The target is a DUF4878 domain-containing protein from Actinomycetes, or possibly one domain of it: MAAAVTGVLVLRDSDPGAEPGAKGARKLVMAYIDALADDDMREACHLLHPKVASSMAQADGGCPGAMRSQTGDRLSGKERSKVGDIDVGAARVEGEGKVARVEVSAGSGGSRKSTVTVERVDGHWRVLED

The starting design is an 85-residue minibinder: MKKKKLEKVIEKAVTKSNNAVDLVDQVMDVIEEFGIVSKEDIKEIKKEIKKVFAKSKNKELYEKFKLRFNLNSHLYILVKGDDDD

This is the structural model for those sequences.
Amino acid sequence: MAAAVTGVLVLRDSDPGAEPGAKGARKLVMAYIDALADDDMREACHLLHPKVASSMAQADGGCPGAMRSQTGDRLSGKERSKVGDIDVGAARVEGEGKVARVEVSAGSGGSRKSTVTVERVDGHWRVLED
Amino acid sequence: MKKKKLEKVIEKAVTKSNNAVDLVDQVMDVIEEFGIVSKEDIKEIKKEIKKVFAKSKNKELYEKFKLRFNLNSHLYILVKGDDDD
């Protein structure tokens, strides 16, 4: 009985990117950054646009293996902590609600800046490029 | 960053790779070896890779590489930079 209730809550809370608009796009990018900071490459891969994830399907260990080799294993523990400290800023929604550009920043006073692009796929925001 | 050395390494990697994952791994190895920590250096790398693929018939490999490399390179650089900037 208790396990069924817990399972429902986990499913609802673990579905980032479902919410449309800028708020949903920001939440998806936050979830992606958190997954990278936690070295949870299965979750990171789930949040990627299907065409990005499929480009890594032939790697040893599939998409998670590629993400580990290309990102996770190239960061020290200290540098991975810095991923968790990346600030997620404003999202600008484009393409009739199907594309968003989400500002991210790091460093003293947010001096280092980049933009993460997400795209709506089957009712969810997914990470496409930065 | 010396463009000629980077271009030679990229041409070799493209010739030897048949999938985007291996190519991204090789390019990331170069980024680490040369200590690349700026967005401007990443933009230059993308430009050189585009030049190499312009002479190639393997447009599918380029598109898959581009998608994965764009995603990976900017977040990587964001945390590799010095805090004193």

The target site combines nonpolar residues, including Y32, L36, L48, M56 and I86, with polar S55 and Q70 and charged R74, E79, R112, E129 and D130. The binder meets it mainly through helices 2 and 4. All structures here are modeled, and the effects on binding are estimates that no experiment has tested. Each mutant is built from and compared with the incumbent, the best design so far.

What does L78M+K80E do? Binder L78 rests against target I86, A106, R112 and K113, while binder K80 forms a salt bridge with target E79.

Prediction: The pair is predicted to diminish binding. The mutant cannot be placed reliably, though repulsion between the new glutamate and target E79 is plausible.

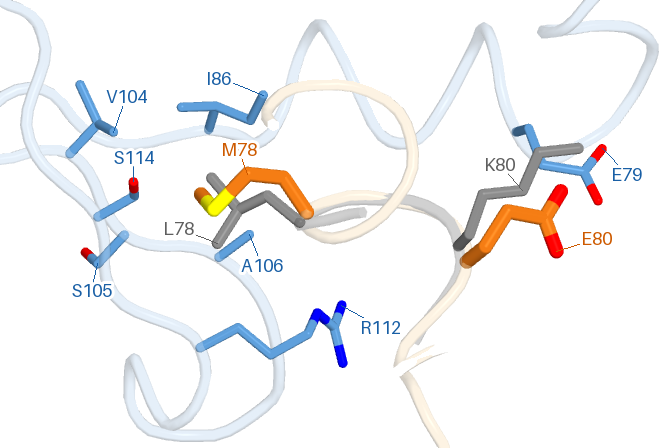
L78M+K80E near target E79, I86 and R112, with old side chains gray, new ones orange and target residues blue. The close-ups each come from a single predicted structure, whose polar contacts are dashed; the text follows the consensus of the predictions, so the two can differ.

How does L75R+L78F fare? It changes binder L78 again, along with binder L75, which lies against target Y32 and L36.

Prediction: Predicted affinity decreases, and the pose is uncertain. Arginine may be costly to bury among nonpolar groups, or phenylalanine may crowd its neighbors.

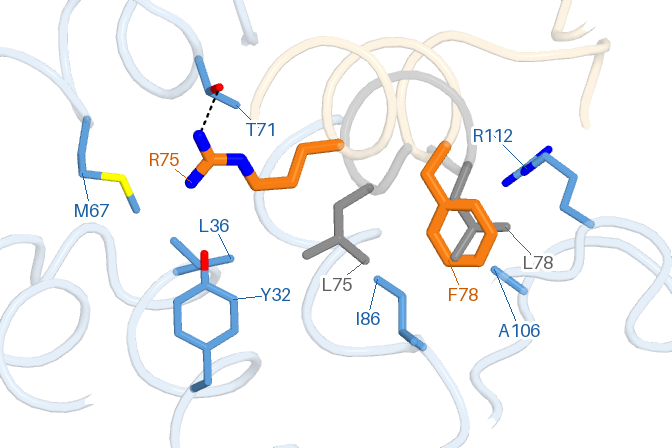
L75R+L78F near target Y32, L36 and I86.

What about L71F+L75D? Both binder leucines touch target Y32, and L71 also reaches target L48 and E129.

Prediction: This mutant is predicted to bind more weakly. No dependable pose emerges, but aspartate probably suits this nonpolar patch poorly.

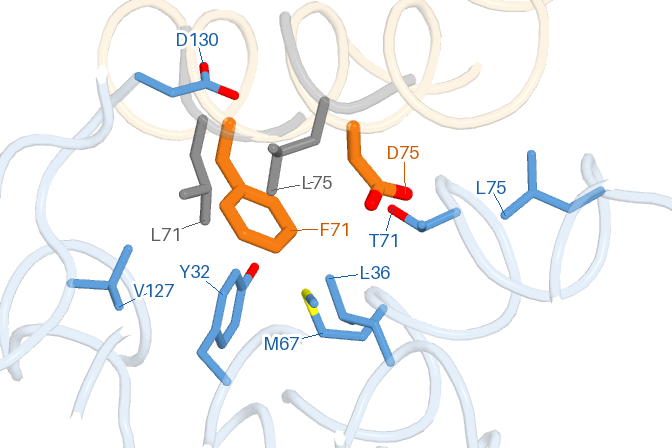
L71F+L75D laid onto the incumbent's pose, near target Y32, L36 and D130.

What follows from D29E+L75I? Binder D29 pairs with target R74, and binder L75 contacts target Y32 and L36.

Prediction: Predicted binding is essentially unchanged, so the starting design stays. Binder E29 only grazes target R74, while I75 sits against target L36 and D130. Preserving charge and nonpolar character may explain the tolerance.

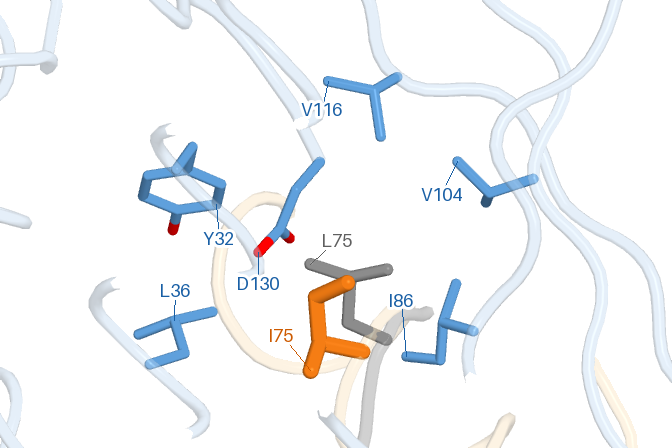
L75I near target Y32, L36 and D130.

What happens with D29A+R68Q? Binder D29 bridges to target R74, and binder R68 touches target M56 and hydrogen-bonds to target Q70.

Prediction: Predicted affinity increases greatly, making this the incumbent. Binder Q68 keeps both partners and adds hydrogen bonds to the side chain and backbone of target S55, while A29 hardly reaches target R74. The shorter, neutral amide may fit better than arginine, although either mutation could contribute.

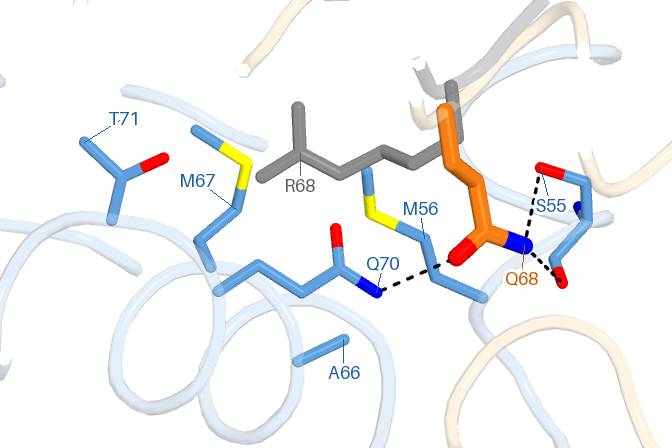
R68Q near target S55, M56 and Q70.

How does L67E+Q68Y compare? Binder L67 leans on target K51, and binder Q68 links target S55 and Q70.

Prediction: The change is computed to be unfavorable. Binder E67 makes only glancing contacts, and Y68 touches target M56 without the amide's hydrogen bonds. Losing either the packing or those bonds could be responsible.

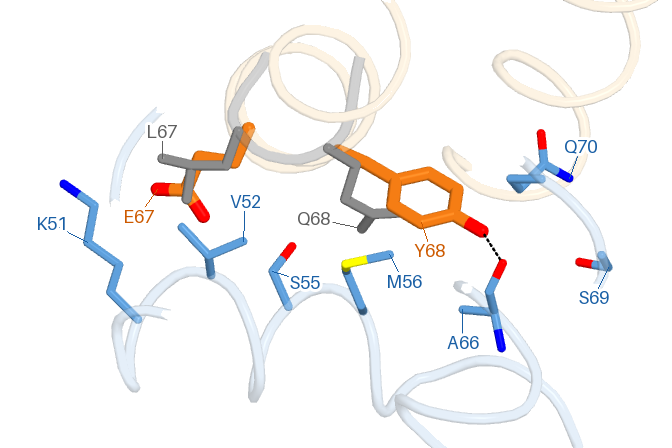
L67E+Q68Y near target K51, S55 and M56.

What does L71K+L75F do? In the incumbent, binder L71 contacts target Y32, L48 and M67, and binder L75 contacts target L36 and T71.

Prediction: Predicted binding is weaker. Binder F75 additionally reaches target V83 and I86, but K71 trades target Y32 for M56. A charge in these oily surroundings may outweigh the extra packing.

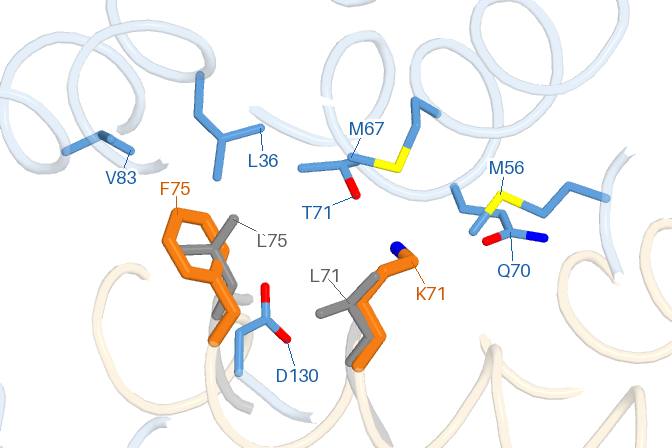
L71K+L75F near target L36, M56, M67 and V83.

What comes of K64T+K80Q? Binder K64 touches target S55, while K80 pairs with target E79 and hydrogen-bonds to the backbone of target R74.

Prediction: These mutations are predicted to diminish binding. Binder T64 still touches target S55, but Q80 offers only a hydrogen bond to target E79, suggesting that lysine's charge and reach matter there.

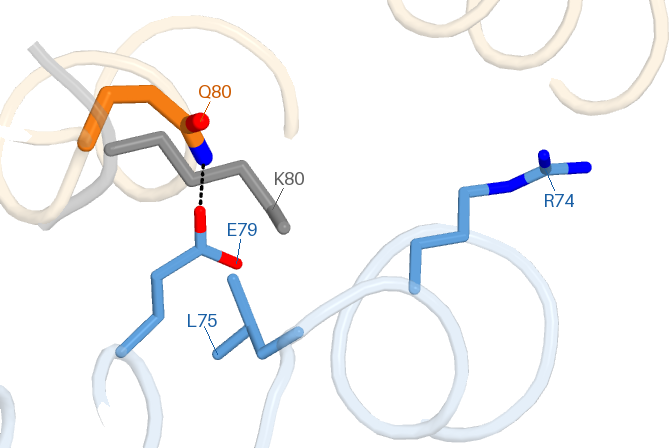
K80Q near target R74 and E79.

And Q68R+D85N? Binder Q68 hydrogen-bonds to target S55 and Q70, and binder D85 pairs with target R112.

Prediction: Predicted affinity decreases sharply. Binder R68 retains only the bond to the backbone of target S55, and N85 has no lasting partner. This fits a preference for glutamine at 68, without isolating it.

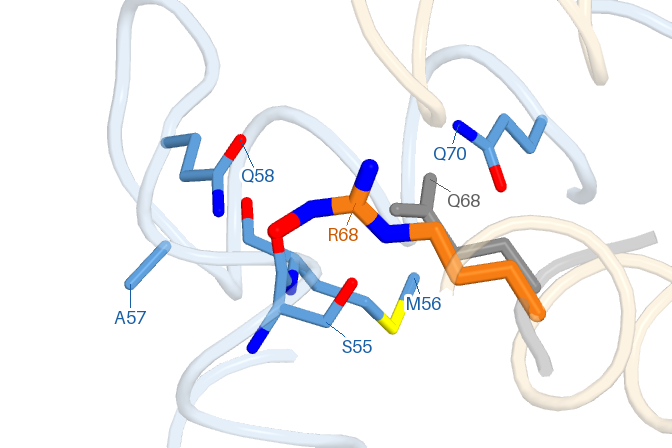
Q68R near target S55, M56 and Q70.

How does V21K+L71F fare? Binder V21 sits against target M56, A59 and A66, and binder L71 against target Y32, L48 and M67.

Prediction: The mutant is predicted to bind far more weakly. Binder K21 keeps only target A59. F71 touches more of the target, but binder N72 loses its hydrogen bond to target T71. Lysine may spoil a small nonpolar contact, and the ring may displace its neighbors.

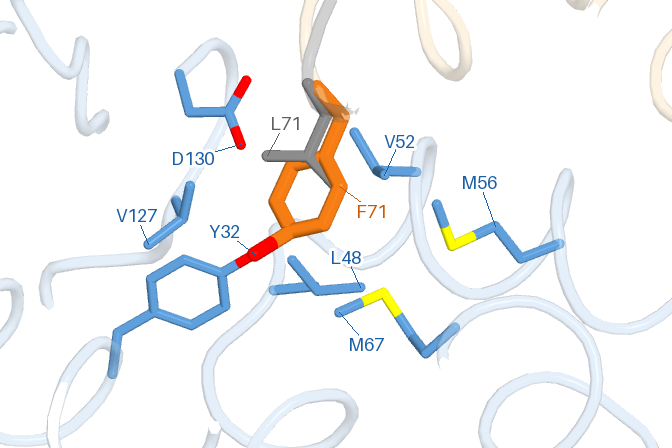
L71F near target Y32, L48, M67 and V127.

What happens with M28E+H74K? Binder M28 lies along target R74, and binder H74 against target D130.

Prediction: The pair is predicted to boost binding and is carried forward. Binder E28 forms a salt bridge with target R74. Binder K74 forms another with target E129 and hydrogen-bonds to the backbone of target T115. Complementary charges probably help at one or both sites.

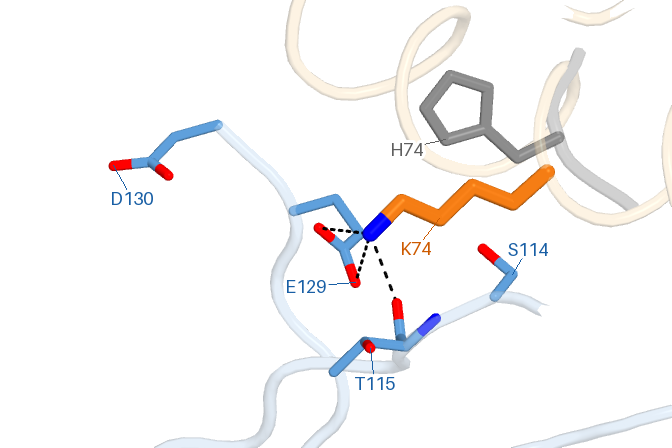
H74K near target T115, E129 and D130.

What about N19E+Q68F? Binder N19 skims target Q58, while Q68 engages target S55, M56 and Q70.

Prediction: Predicted binding is much weaker, with no trustworthy pose to inspect. One possible cause is that phenylalanine cannot supply glutamine's hydrogen bonds.

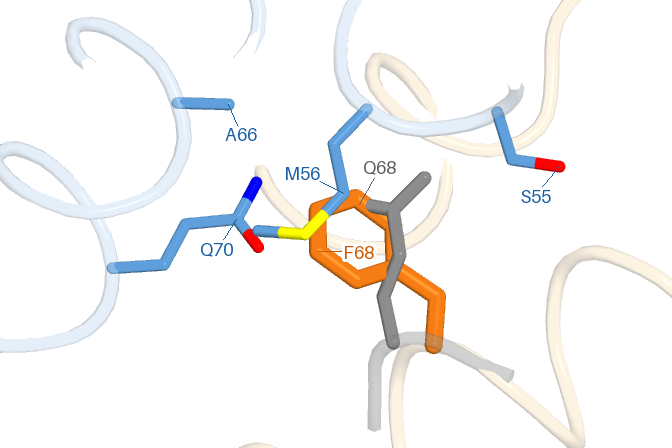
Q68F near target S55, M56 and Q70.

What follows from K74R+I77V? Binder K74 engages target T115 and E129, and binder I77 just brushes target R112.

Prediction: The combination is computed to be strongly unfavorable. The new arginine keeps lysine's polar contacts but stops packing against target E129, and V77 remains peripheral. Binder N70 also loses its bond to the backbone of target D130. These modest shifts do not readily explain so large a drop.

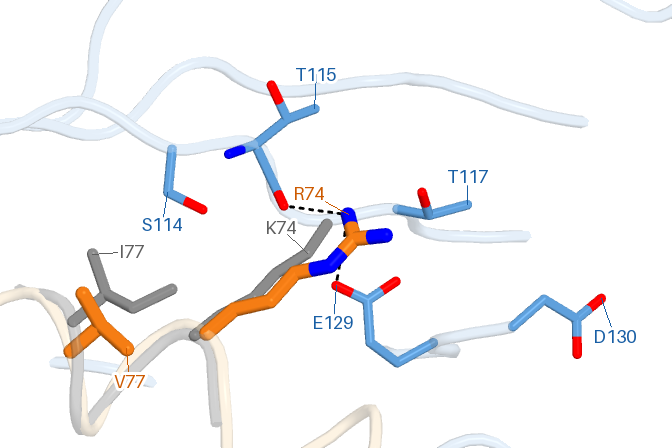
K74R+I77V near target T115, E129 and D130.

What does N72Q+D85Q do? Binder N72 hydrogen-bonds to target Q70, and binder D85 pairs with target R112.

Prediction: This mutant is predicted to bind more tightly and becomes the incumbent. Binder Q72 hydrogen-bonds to both Q70 and T71 of the target, while Q85 has no stable contact. The longer reach at 72 may more than offset the lost salt bridge.

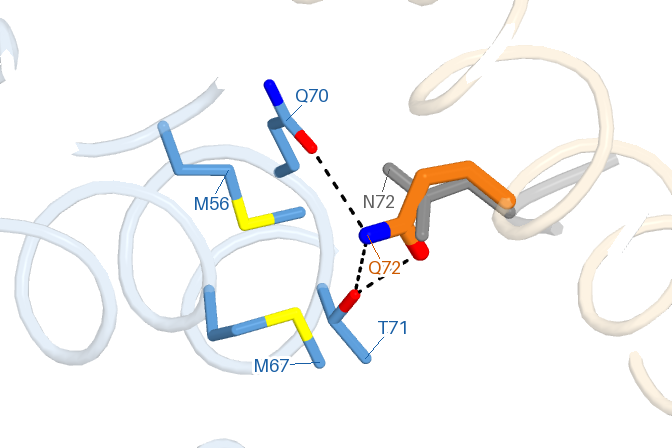
N72Q near target Q70 and T71.

How does K66R+I77E compare? Binder K66 has no consistent target partner, and I77 only grazes target R112.

Prediction: Predicted affinity decreases, even though binder R66 pairs with target D130 and E77 hydrogen-bonds to target S114. Binder Q68 and L78 lose backbone-mediated bonds with target S55 and R112, respectively, so the new contacts may shift the helix at the expense of existing ones.

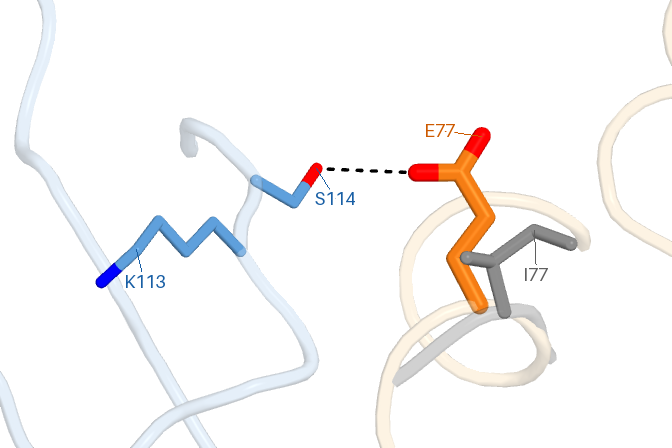
I77E near target K113 and S114.

What comes of N19I+D25A? Binder N19 lightly touches target Q58, and binder D25 holds target R74 through a salt bridge and a backbone hydrogen bond.

Prediction: The pair is predicted to diminish binding greatly. Binder I19 stays marginal and A25 has no persistent contact, making the lost hold on target R74 the likely cause.

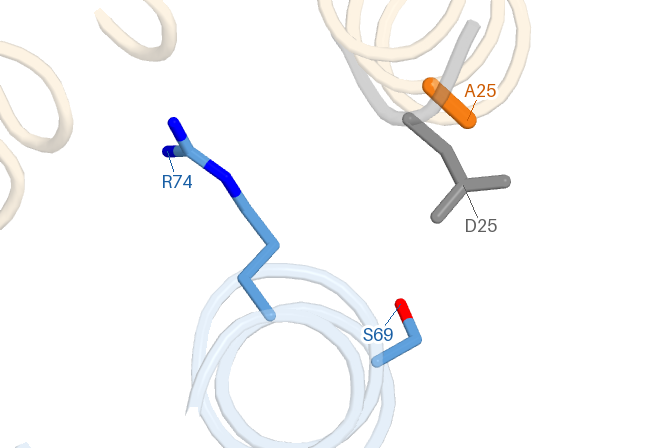
D25A near target S69 and R74.

The best design overall carries M28E+D29A+R68Q+N72Q+H74K+D85Q. Its interface is modeled with confidence, and its predicted binding is far stronger than that of the starting design.

Final sequence: MKKKKLEKVIEKAVTKSNNAVDLVDQVEAVIEEFGIVSKEDIKEIKKEIKKVFAKSKNKELYEKFKLQFNLQSKLYILVKGDDDQ

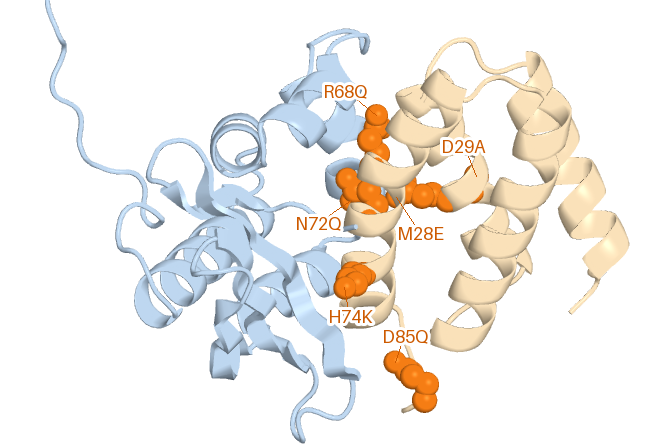
The final complex, with the target pale blue, the binder pale orange and the mutated side chains as orange spheres.

Because the mutations come in pairs, preferences at single positions remain inferences. For this target, the predictions favor aliphatic binder side chains on the nonpolar surfaces: V21 against target M56, A59 and A66, L71 against target Y32 and L48, leucine or isoleucine at 75 against target L36, and L78 against target I86. They favor glutamines at binder positions 68 and 72, which together hydrogen-bond to target S55, Q70 and T71. Around these, they favor matched charges, with binder D25, E28 and E32 surrounding target R74, and binder lysines at 74 and 80 facing target E129 and E79. The salt bridges from binder positions 29 and 85 appear dispensable.

In the binder, the predictions argue against charges at 21, 71 or 75, arginine or aromatic rings at 68, and loss of the acid at 25 or the lysine at 80. They also caution against adding bulk or peripheral contacts at the cost of established hydrogen bonds.